A nanobody against Endonuclease V

An arginine projected from a helix of Endonuclease V from Candidatus Verstraetearchaeota, placing a positive charge beside a patch of leucines and isoleucines. This was the site addressed by a nanobody of 116 residues. All structures and outcomes described here were computed predictions, and none came from a binding experiment.

Target sequence: MFNIEKAINAQILISRKIIEKKLEKEPKTICGMDISYKNDFGYGVAVILSYPDLKLIDVVITKKKPPIPYLPTFLGFREIPFLFELIKKAKSDLYIINGHGICHPRRCGIATHFGVCFNVPTIGIAKKLIKGFKLVNDNVLFNNEIVGKKYKNFYISIGNLITLEDAFNIIKNCTKYSLPEPLRLAHNISKNISRDDKNE

Starting nanobody: EVQLQASGGGLVQAGGSLRLSCAASRSIDEFVYAGWYRQAPGKQRELVASIYAGGSTIYPDSVKGRFAISRDNAENTVYLQMNSLKPEDTAVYYCNTDAPADGEFWGQGTQVTVSS

Predicted structure:
Amino acid sequence: MFNIEKAINAQILISRKIIEKKLEKEPKTICGMDISYKNDFGYGVAVILSYPDLKLIDVVITKKKPPIPYLPTFLGFREIPFLFELIKKAKSDLYIINGHGICHPRRCGIATHFGVCFNVPTIGIAKKLIKGFKLVNDNVLFNNEIVGKKYKNFYISIGNLITLEDAFNIIKNCTKYSLPEPLRLAHNISKNISRDDKNE
Amino acid sequence: EVQLQASGGGLVQAGGSLRLSCAASRSIDEFVYAGWYRQAPGKQRELVASIYAGGSTIYPDSVKGRFAISRDNAENTVYLQMNSLKPEDTAVYYCNTDAPADGEFWGQGTQVTVSS
């Protein structure tokens, strides 16, 4: 059974391992990851593009039963099994995850959870703030700390191994429509597959 | 900008076959998604086949086993092979693609009419 107290303790331990540092060089590849759900299954998709020219490199797809239902602030425990399968085949210099990074009550949104556990640079992208976070001019604040930035209709926070400044600049350069391109494509593919898969 | 030209429709008797083509104005190597949809008069547009980068395909039950989507990167073309056609397959057929930075594009429709 899912134990909330153990989950909170794990998130706190993970958050203490976050490394915020500038990228030493621009990433050559960026990967967007998203999961959509239909019935008892989740459909995880990773899309890898070259950066900054945004050429298609690969698309990786996985189908799994999620281990728990959705629980607010515990998304990582629902989705890490999907991201684990995806990263086996989807190697990239930087990962853009649908969900928050440090913009989370315990500084451990899915992008941080993934980035720390797999020791990779990650950025979290989410359309809504969690209760208790404030938006002041385009900065997201929690406990007097800047933990994210608003860009267009979404929020950017670091996950791991990146600075907010570098994350913001990369997201600007790969957002052509309403989402960063690798994430837009991953989202659309995952929704299409989840809708079109009639069995299981 | 990507331009898509759909062709290959026409009149065919029930039980017959047609092959639709969706020719792109540029290389299709970048397409993460290509699909065929159809719309009969008074009905909503519906998916009939899709193909993703990596080769995965999806078909609704109404056409599974009869239709096959494919892509030919050398010819910059996505195909829909339609076999064992039924009068219920009568519709305007549209192709649709999605690619990084370029986004989603739709071709003009091509009419398929299946007579009894």

Residues are numbered sequentially along each chain, without an antibody numbering scheme. In the starting model, the binder's Asp98 formed a salt bridge with that arginine, the target's Arg184. The binder's Val32, Tyr52, Ile58 and Pro100 covered the hydrophobic patch, while its CDR3 backbone hydrogen-bonded to the target's Tyr177 and Glu181. Each step made substitutions in the template, the best design up to that point, and was ranked against it.

Step 1. Ala53→Leu, in CDR2, ranked lower. The alanine had only grazed the target's Leu56 and Val59, and with leucine no reliable binding pose emerged. Although the neighbours were hydrophobic, there may have been too little room for a larger side chain.

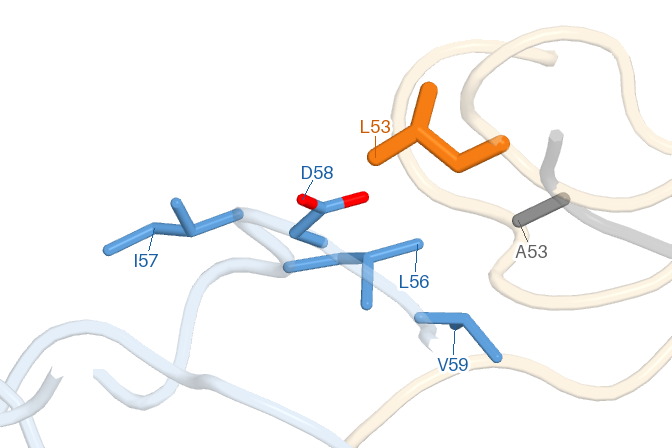
Ala53→Leu near the target's Leu56 and Val59, with the old side chain in gray, the new one in orange and target residues in blue. Each close-up shows one of several predicted models, with close polar atoms joined by dashes; some don't hold up in repeat predictions, and the text doesn't count them.

Step 2. Val32→Thr, in CDR1, also ranked lower. The valine had packed against the target's Leu56, Leu185 and Ile189, whereas the variant could not be placed with confidence. Threonine has nearly the same shape but exchanges a methyl for a hydroxyl, which was probably costly to bury among nonpolar side chains.

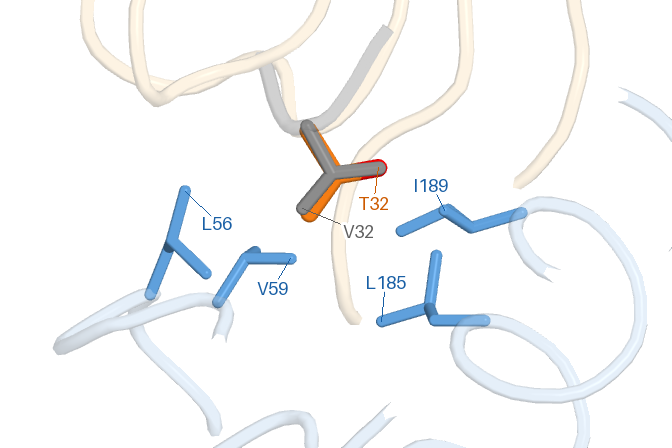
Val32→Thr among the target's Leu56, Val59, Leu185 and Ile189.

Step 3. Ser50→Arg and Ala53→Met in CDR2, with Pro100→Thr in CDR3, gave a lower-ranking design whose pose was uncertain. The serine had lain lightly against the target's Asp196, and the alanine against Leu56 and Val59, but the proline had been well seated on Leu49, Leu56 and Leu185. Losing its rigid, nonpolar ring was a plausible cause, though the three effects could not be separated.

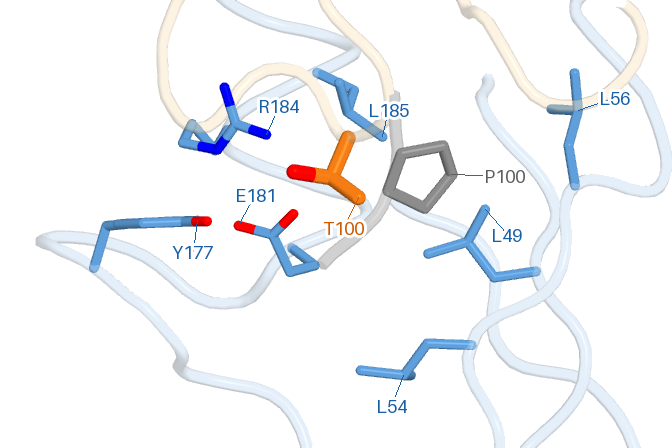
Pro100→Thr, laid onto the earlier design's pose, near the target's Leu49, Leu56 and Leu185.

Step 4. With Tyr52→Asn, in CDR2, the design ranked lower. The aromatic ring had rested on the target's helical Ile189 and Ile193, and no dependable pose was found without it. A short, polar amide presumably could not cover that surface.

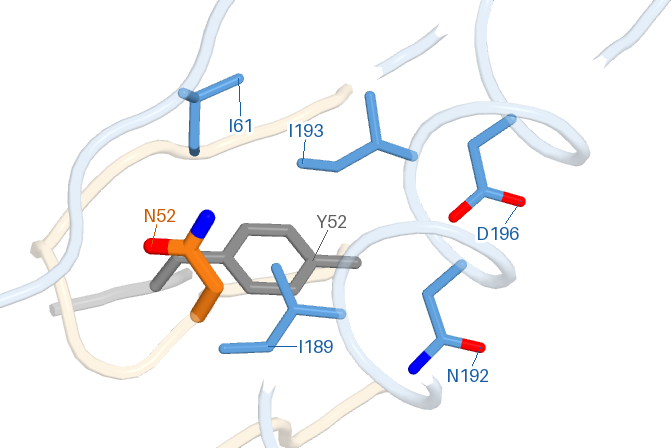
Tyr52→Asn beside the target's Ile189 and Ile193.

Step 5. Asp98→Glu, in CDR3, ranked higher and became the template. Glutamate kept both the salt bridge to the target's Arg184 and the packing on Leu185, while the binder's Glu30 lost a hydrogen bond to the backbone of the target's Leu56. The extra methylene may have let the charges meet more comfortably, but the contacts alone did not explain the gain.

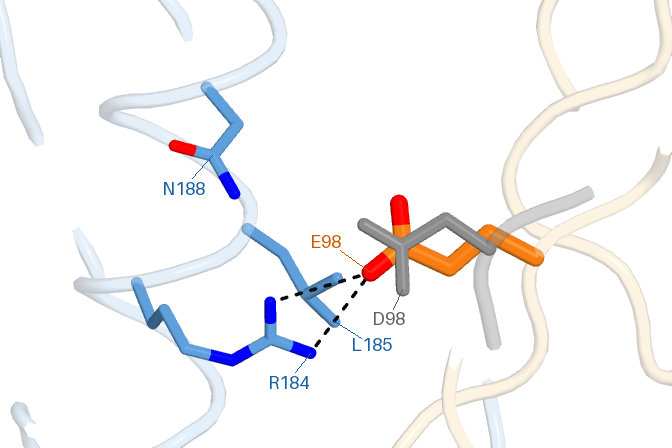
Asp98→Glu facing the target's Arg184 and Leu185.

Step 6. Ala53→Ile and Ser56→Met in CDR2, combined with Asp102→Ile in CDR3, ranked far lower and yielded no trustworthy pose. In the template, the alanine had packed on the target's Val59, while the serine and aspartate had just brushed Ile61 and Tyr177, respectively. Crowding at position 53 would fit the earlier results, but either of the other substitutions could have contributed.

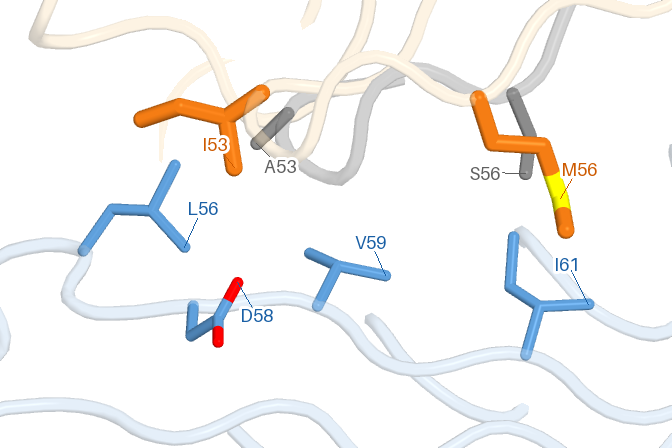
Ala53→Ile and Ser56→Met near the target's Leu56, Asp58, Val59 and Ile61.

Step 7. Ile58→His, in CDR2, ranked about level with the template and was not adopted. Histidine retained the contact with the target's Ile193 and gave up the one with Asp196. This position, where the patch met charged residues, appeared to tolerate a more polar side chain.

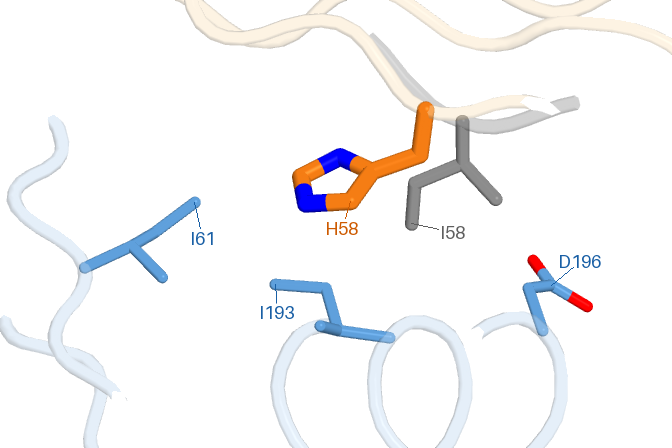
Ile58→His beside the target's Ile193 and Asp196.

Step 8. Glu30→Arg, in CDR1, ranked far lower. The glutamate had by then made only glancing contact with the target's Leu56, which did little to explain why the variant had no credible pose. One possibility was repulsion from the target's Lys55, which Glu30 had touched in the starting model.

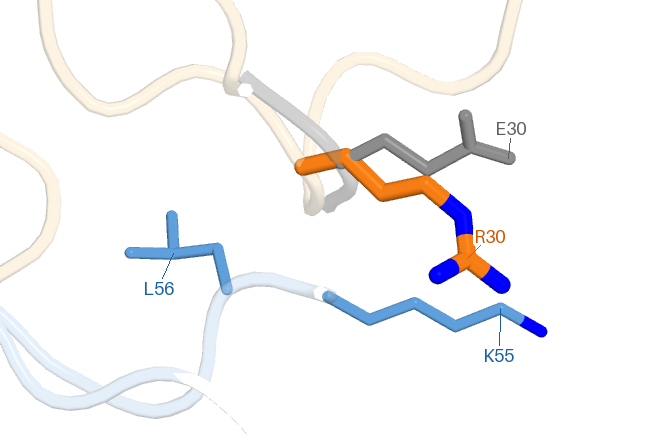
Glu30→Arg near the target's Lys55 and Leu56.

Step 9. Two CDR3 substitutions, Ala101→Ser and Asp102→Asn, together ranked far lower, leaving the pose unresolved. The alanine had packed on the target's Leu54 and hydrogen-bonded through its backbone to Tyr177 and Glu181, while the aspartate had scarcely reached Tyr177. A hydroxyl beside the leucine, the loss of a negative charge, or both might have been responsible.

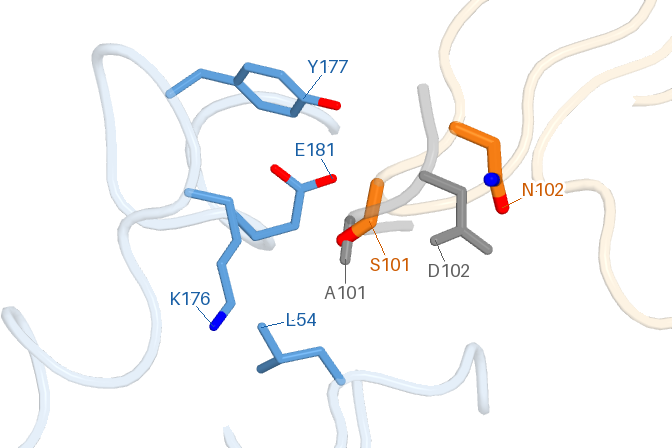
Ala101→Ser and Asp102→Asn near the target's Leu54, Lys176, Tyr177 and Glu181.

Step 10. Ser56→Phe, in CDR2, produced a higher-ranking design, which was carried forward. Where serine had hardly met the target's Ile61, the phenyl ring packed on both Ile61, in a strand, and Ile193, in a helix. Spanning the two probably buried hydrophobic surface that serine had left open.

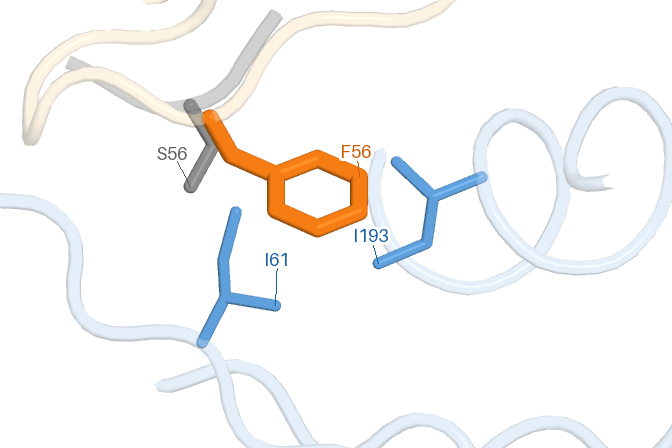
Ser56→Phe against the target's Ile61 and Ile193.

Step 11. Ala101→Val, in CDR3, ranked higher and supplied the next template. Valine preserved the packing on the target's Leu54 and the backbone hydrogen bonds to Tyr177 and Glu181, and it also reached Lys176. Elsewhere, the binder's Val32 regained contact with the target's Ile189. A modest increase in nonpolar bulk seemed to fill the space without disturbing the loop's attachment.

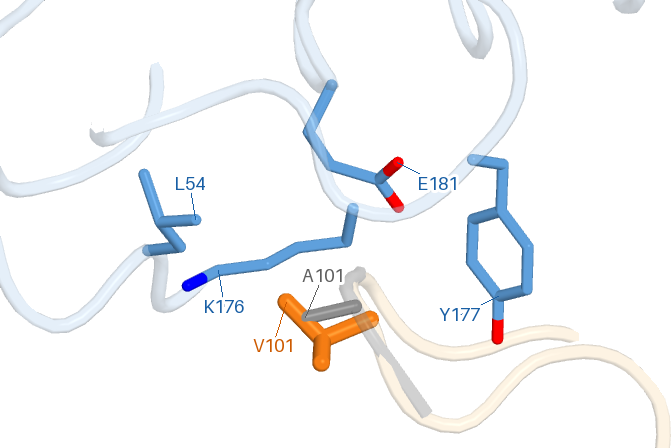
Ala101→Val among the target's Leu54, Lys176, Tyr177 and Glu181.

Step 12. The design carrying Tyr52→His ranked far lower. Tyrosine had packed on the target's Ile61, Ile189 and Ile193, whereas histidine, in a different binding pose, touched Ile189 and Asn192. Taken with the asparagine result, this suggested that the position needed a large, mostly nonpolar ring.

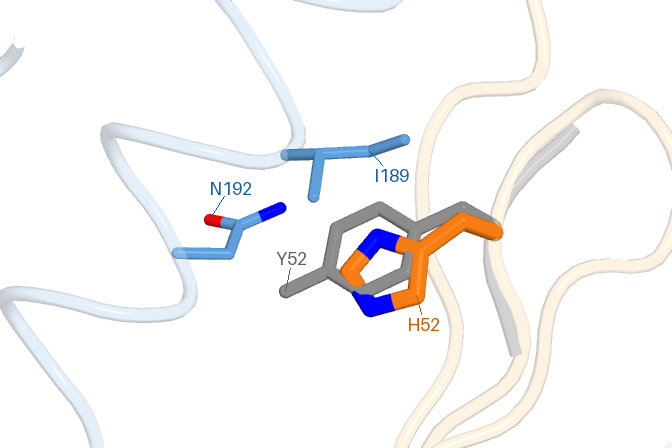
Tyr52→His, with the old binder laid onto the new pose, beside the target's Ile189 and Asn192.

Step 13. Val101→Arg ranked far lower. The valine had fitted against the target's Leu54 and Lys176, with its backbone bonded to Tyr177 and Glu181, but no convincing pose was obtained with arginine. Despite the nearby glutamate, a long cation was probably ill suited to a space bordered by leucine and lysine.

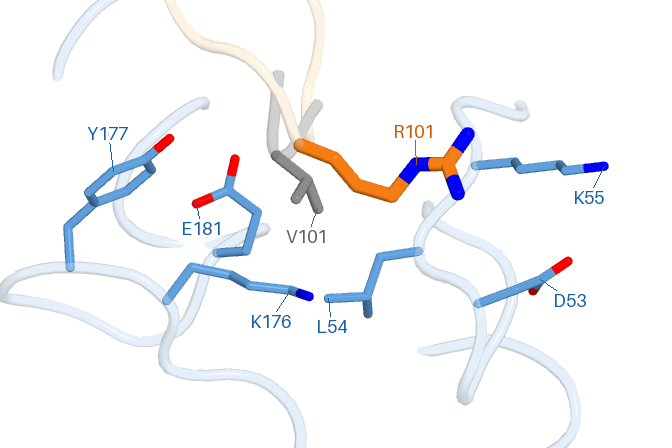
Val101→Arg near the target's Leu54, Lys176, Tyr177 and Glu181.

Step 14. Asp29→Thr in CDR1 and Asp102→Glu in CDR3 ranked higher as a pair, and both entered the template. Before and after, these positions only skimmed the target's Leu56 and Tyr177, respectively. The binder's Val101 gained packing on the target's Glu181, while Glu98 lost its packing on the target's Leu185. These small shifts offered no clear explanation, and neither substitution could be credited alone.

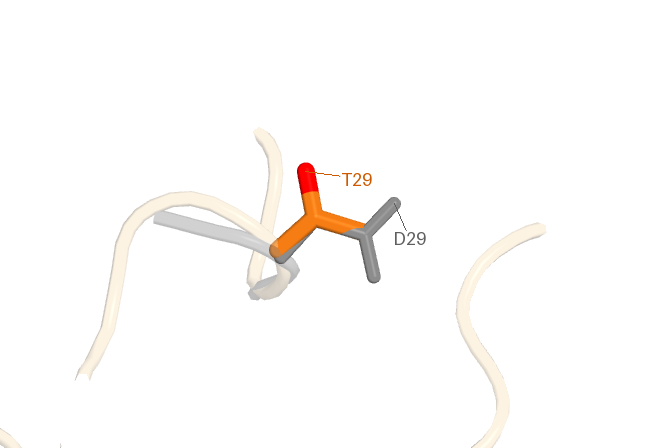
Asp29→Thr, with no target residue close enough to be drawn.

Step 15. Val32→Leu, Phe56→Tyr and Glu98→Gln, one in each CDR, ranked far lower. The pose shifted, and Leu32 kept the target's Leu56 and Leu185 but lost Val59 and Ile189. The binder's Tyr56 held Ile61 but not Ile193, and its neutral Gln98 traded the Arg184 salt bridge for a hydrogen bond to Asn192. The binder's Pro100 gained a backbone hydrogen bond to Arg184 but left the target's Leu49 and Leu56, and Val101 left the target's Leu54. Losing the charge pair may have let the binder slide, although the two enlarged side chains could also have displaced it.

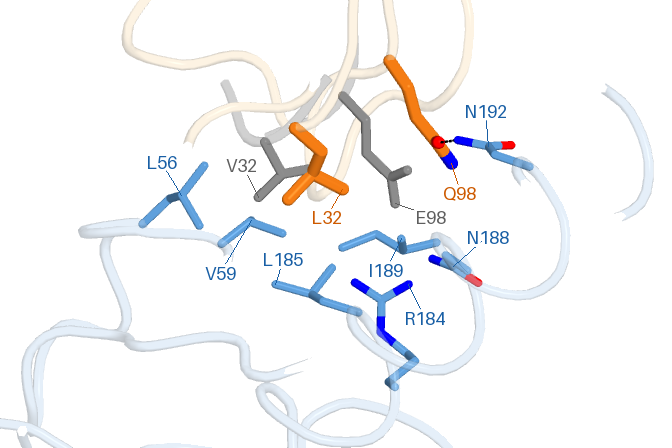
Val32→Leu and Glu98→Gln near the target's Leu56, Arg184, Leu185, Ile189 and Asn192.

Step 16. Tyr33→Gly in CDR1, Ile58→His in CDR2 and Ala99→Val in CDR3 ranked higher and were kept. Positions 33 and 99 had no persistent target contact in either form, and histidine again held the target's Ile193 while releasing Asp196. The binder's Gly54 gained a backbone-to-backbone hydrogen bond with the target's Val59, and Glu98 recovered its packing on Leu185, although Val32 lost the target's Leu56 and Val59. Since histidine alone had made little difference in an earlier template, the other substitutions may have helped by reshaping the loops, but this was not tested separately.

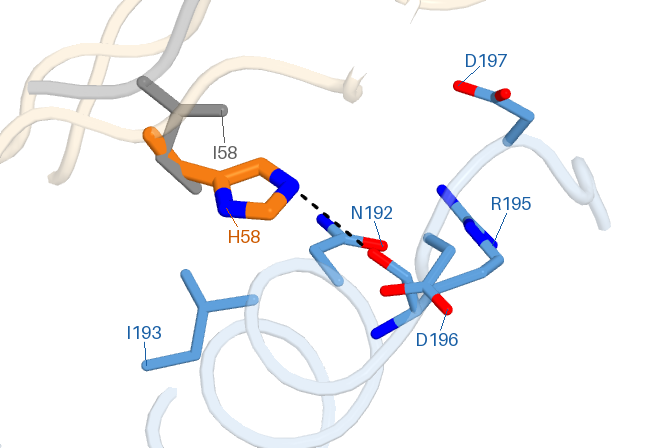
Ile58→His near the target's Ile193 and Asp196.

The design from step 16 was the best overall, ranking far higher than the start with a confidently predicted interface. It carried Asp29→Thr, Tyr33→Gly, Ser56→Phe, Ile58→His, Asp98→Glu, Ala99→Val, Ala101→Val and Asp102→Glu.

Final nanobody: EVQLQASGGGLVQAGGSLRLSCAASRSITEFVGAGWYRQAPGKQRELVASIYAGGFTHYPDSVKGRFAISRDNAENTVYLQMNSLKPEDTAVYYCNTEVPVEGEFWGQGTQVTVSS

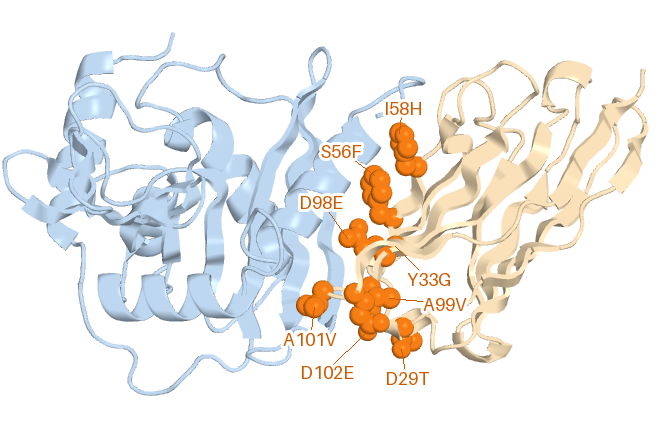
The final complex, with the target in pale blue, the binder in pale orange and side chains that differ from the start as orange spheres.

For this target, the predictions favored a close-fitting nonpolar surface flanked by a salt bridge and backbone hydrogen bonds. In CDR2, they favored the large rings of Tyr52 and Phe56 over the target's Ile61 and Ile193, with Tyr52 also covering Ile189. A small Ala53 and the backbone of Gly54 met the target's Val59, while position 58 accepted isoleucine or histidine. In CDR1, the compact Val32 suited the target's Leu185 and Ile189. In CDR3, the preferred arrangement placed Glu98 opposite the target's Arg184, Pro100 on its cluster of leucines, and Val101 against its Leu54 and Lys176, with the loop backbone bonded to Tyr177 and Glu181.

The predictions disfavored a hydroxyl at binder position 32, smaller polar residues at 52, leucine at 53, and arginine at 30 or 101. Replacing Pro100 or removing the negative charge at 98 or 102 also accompanied lower rankings, though only in combination with other substitutions, so those cautions were less certain.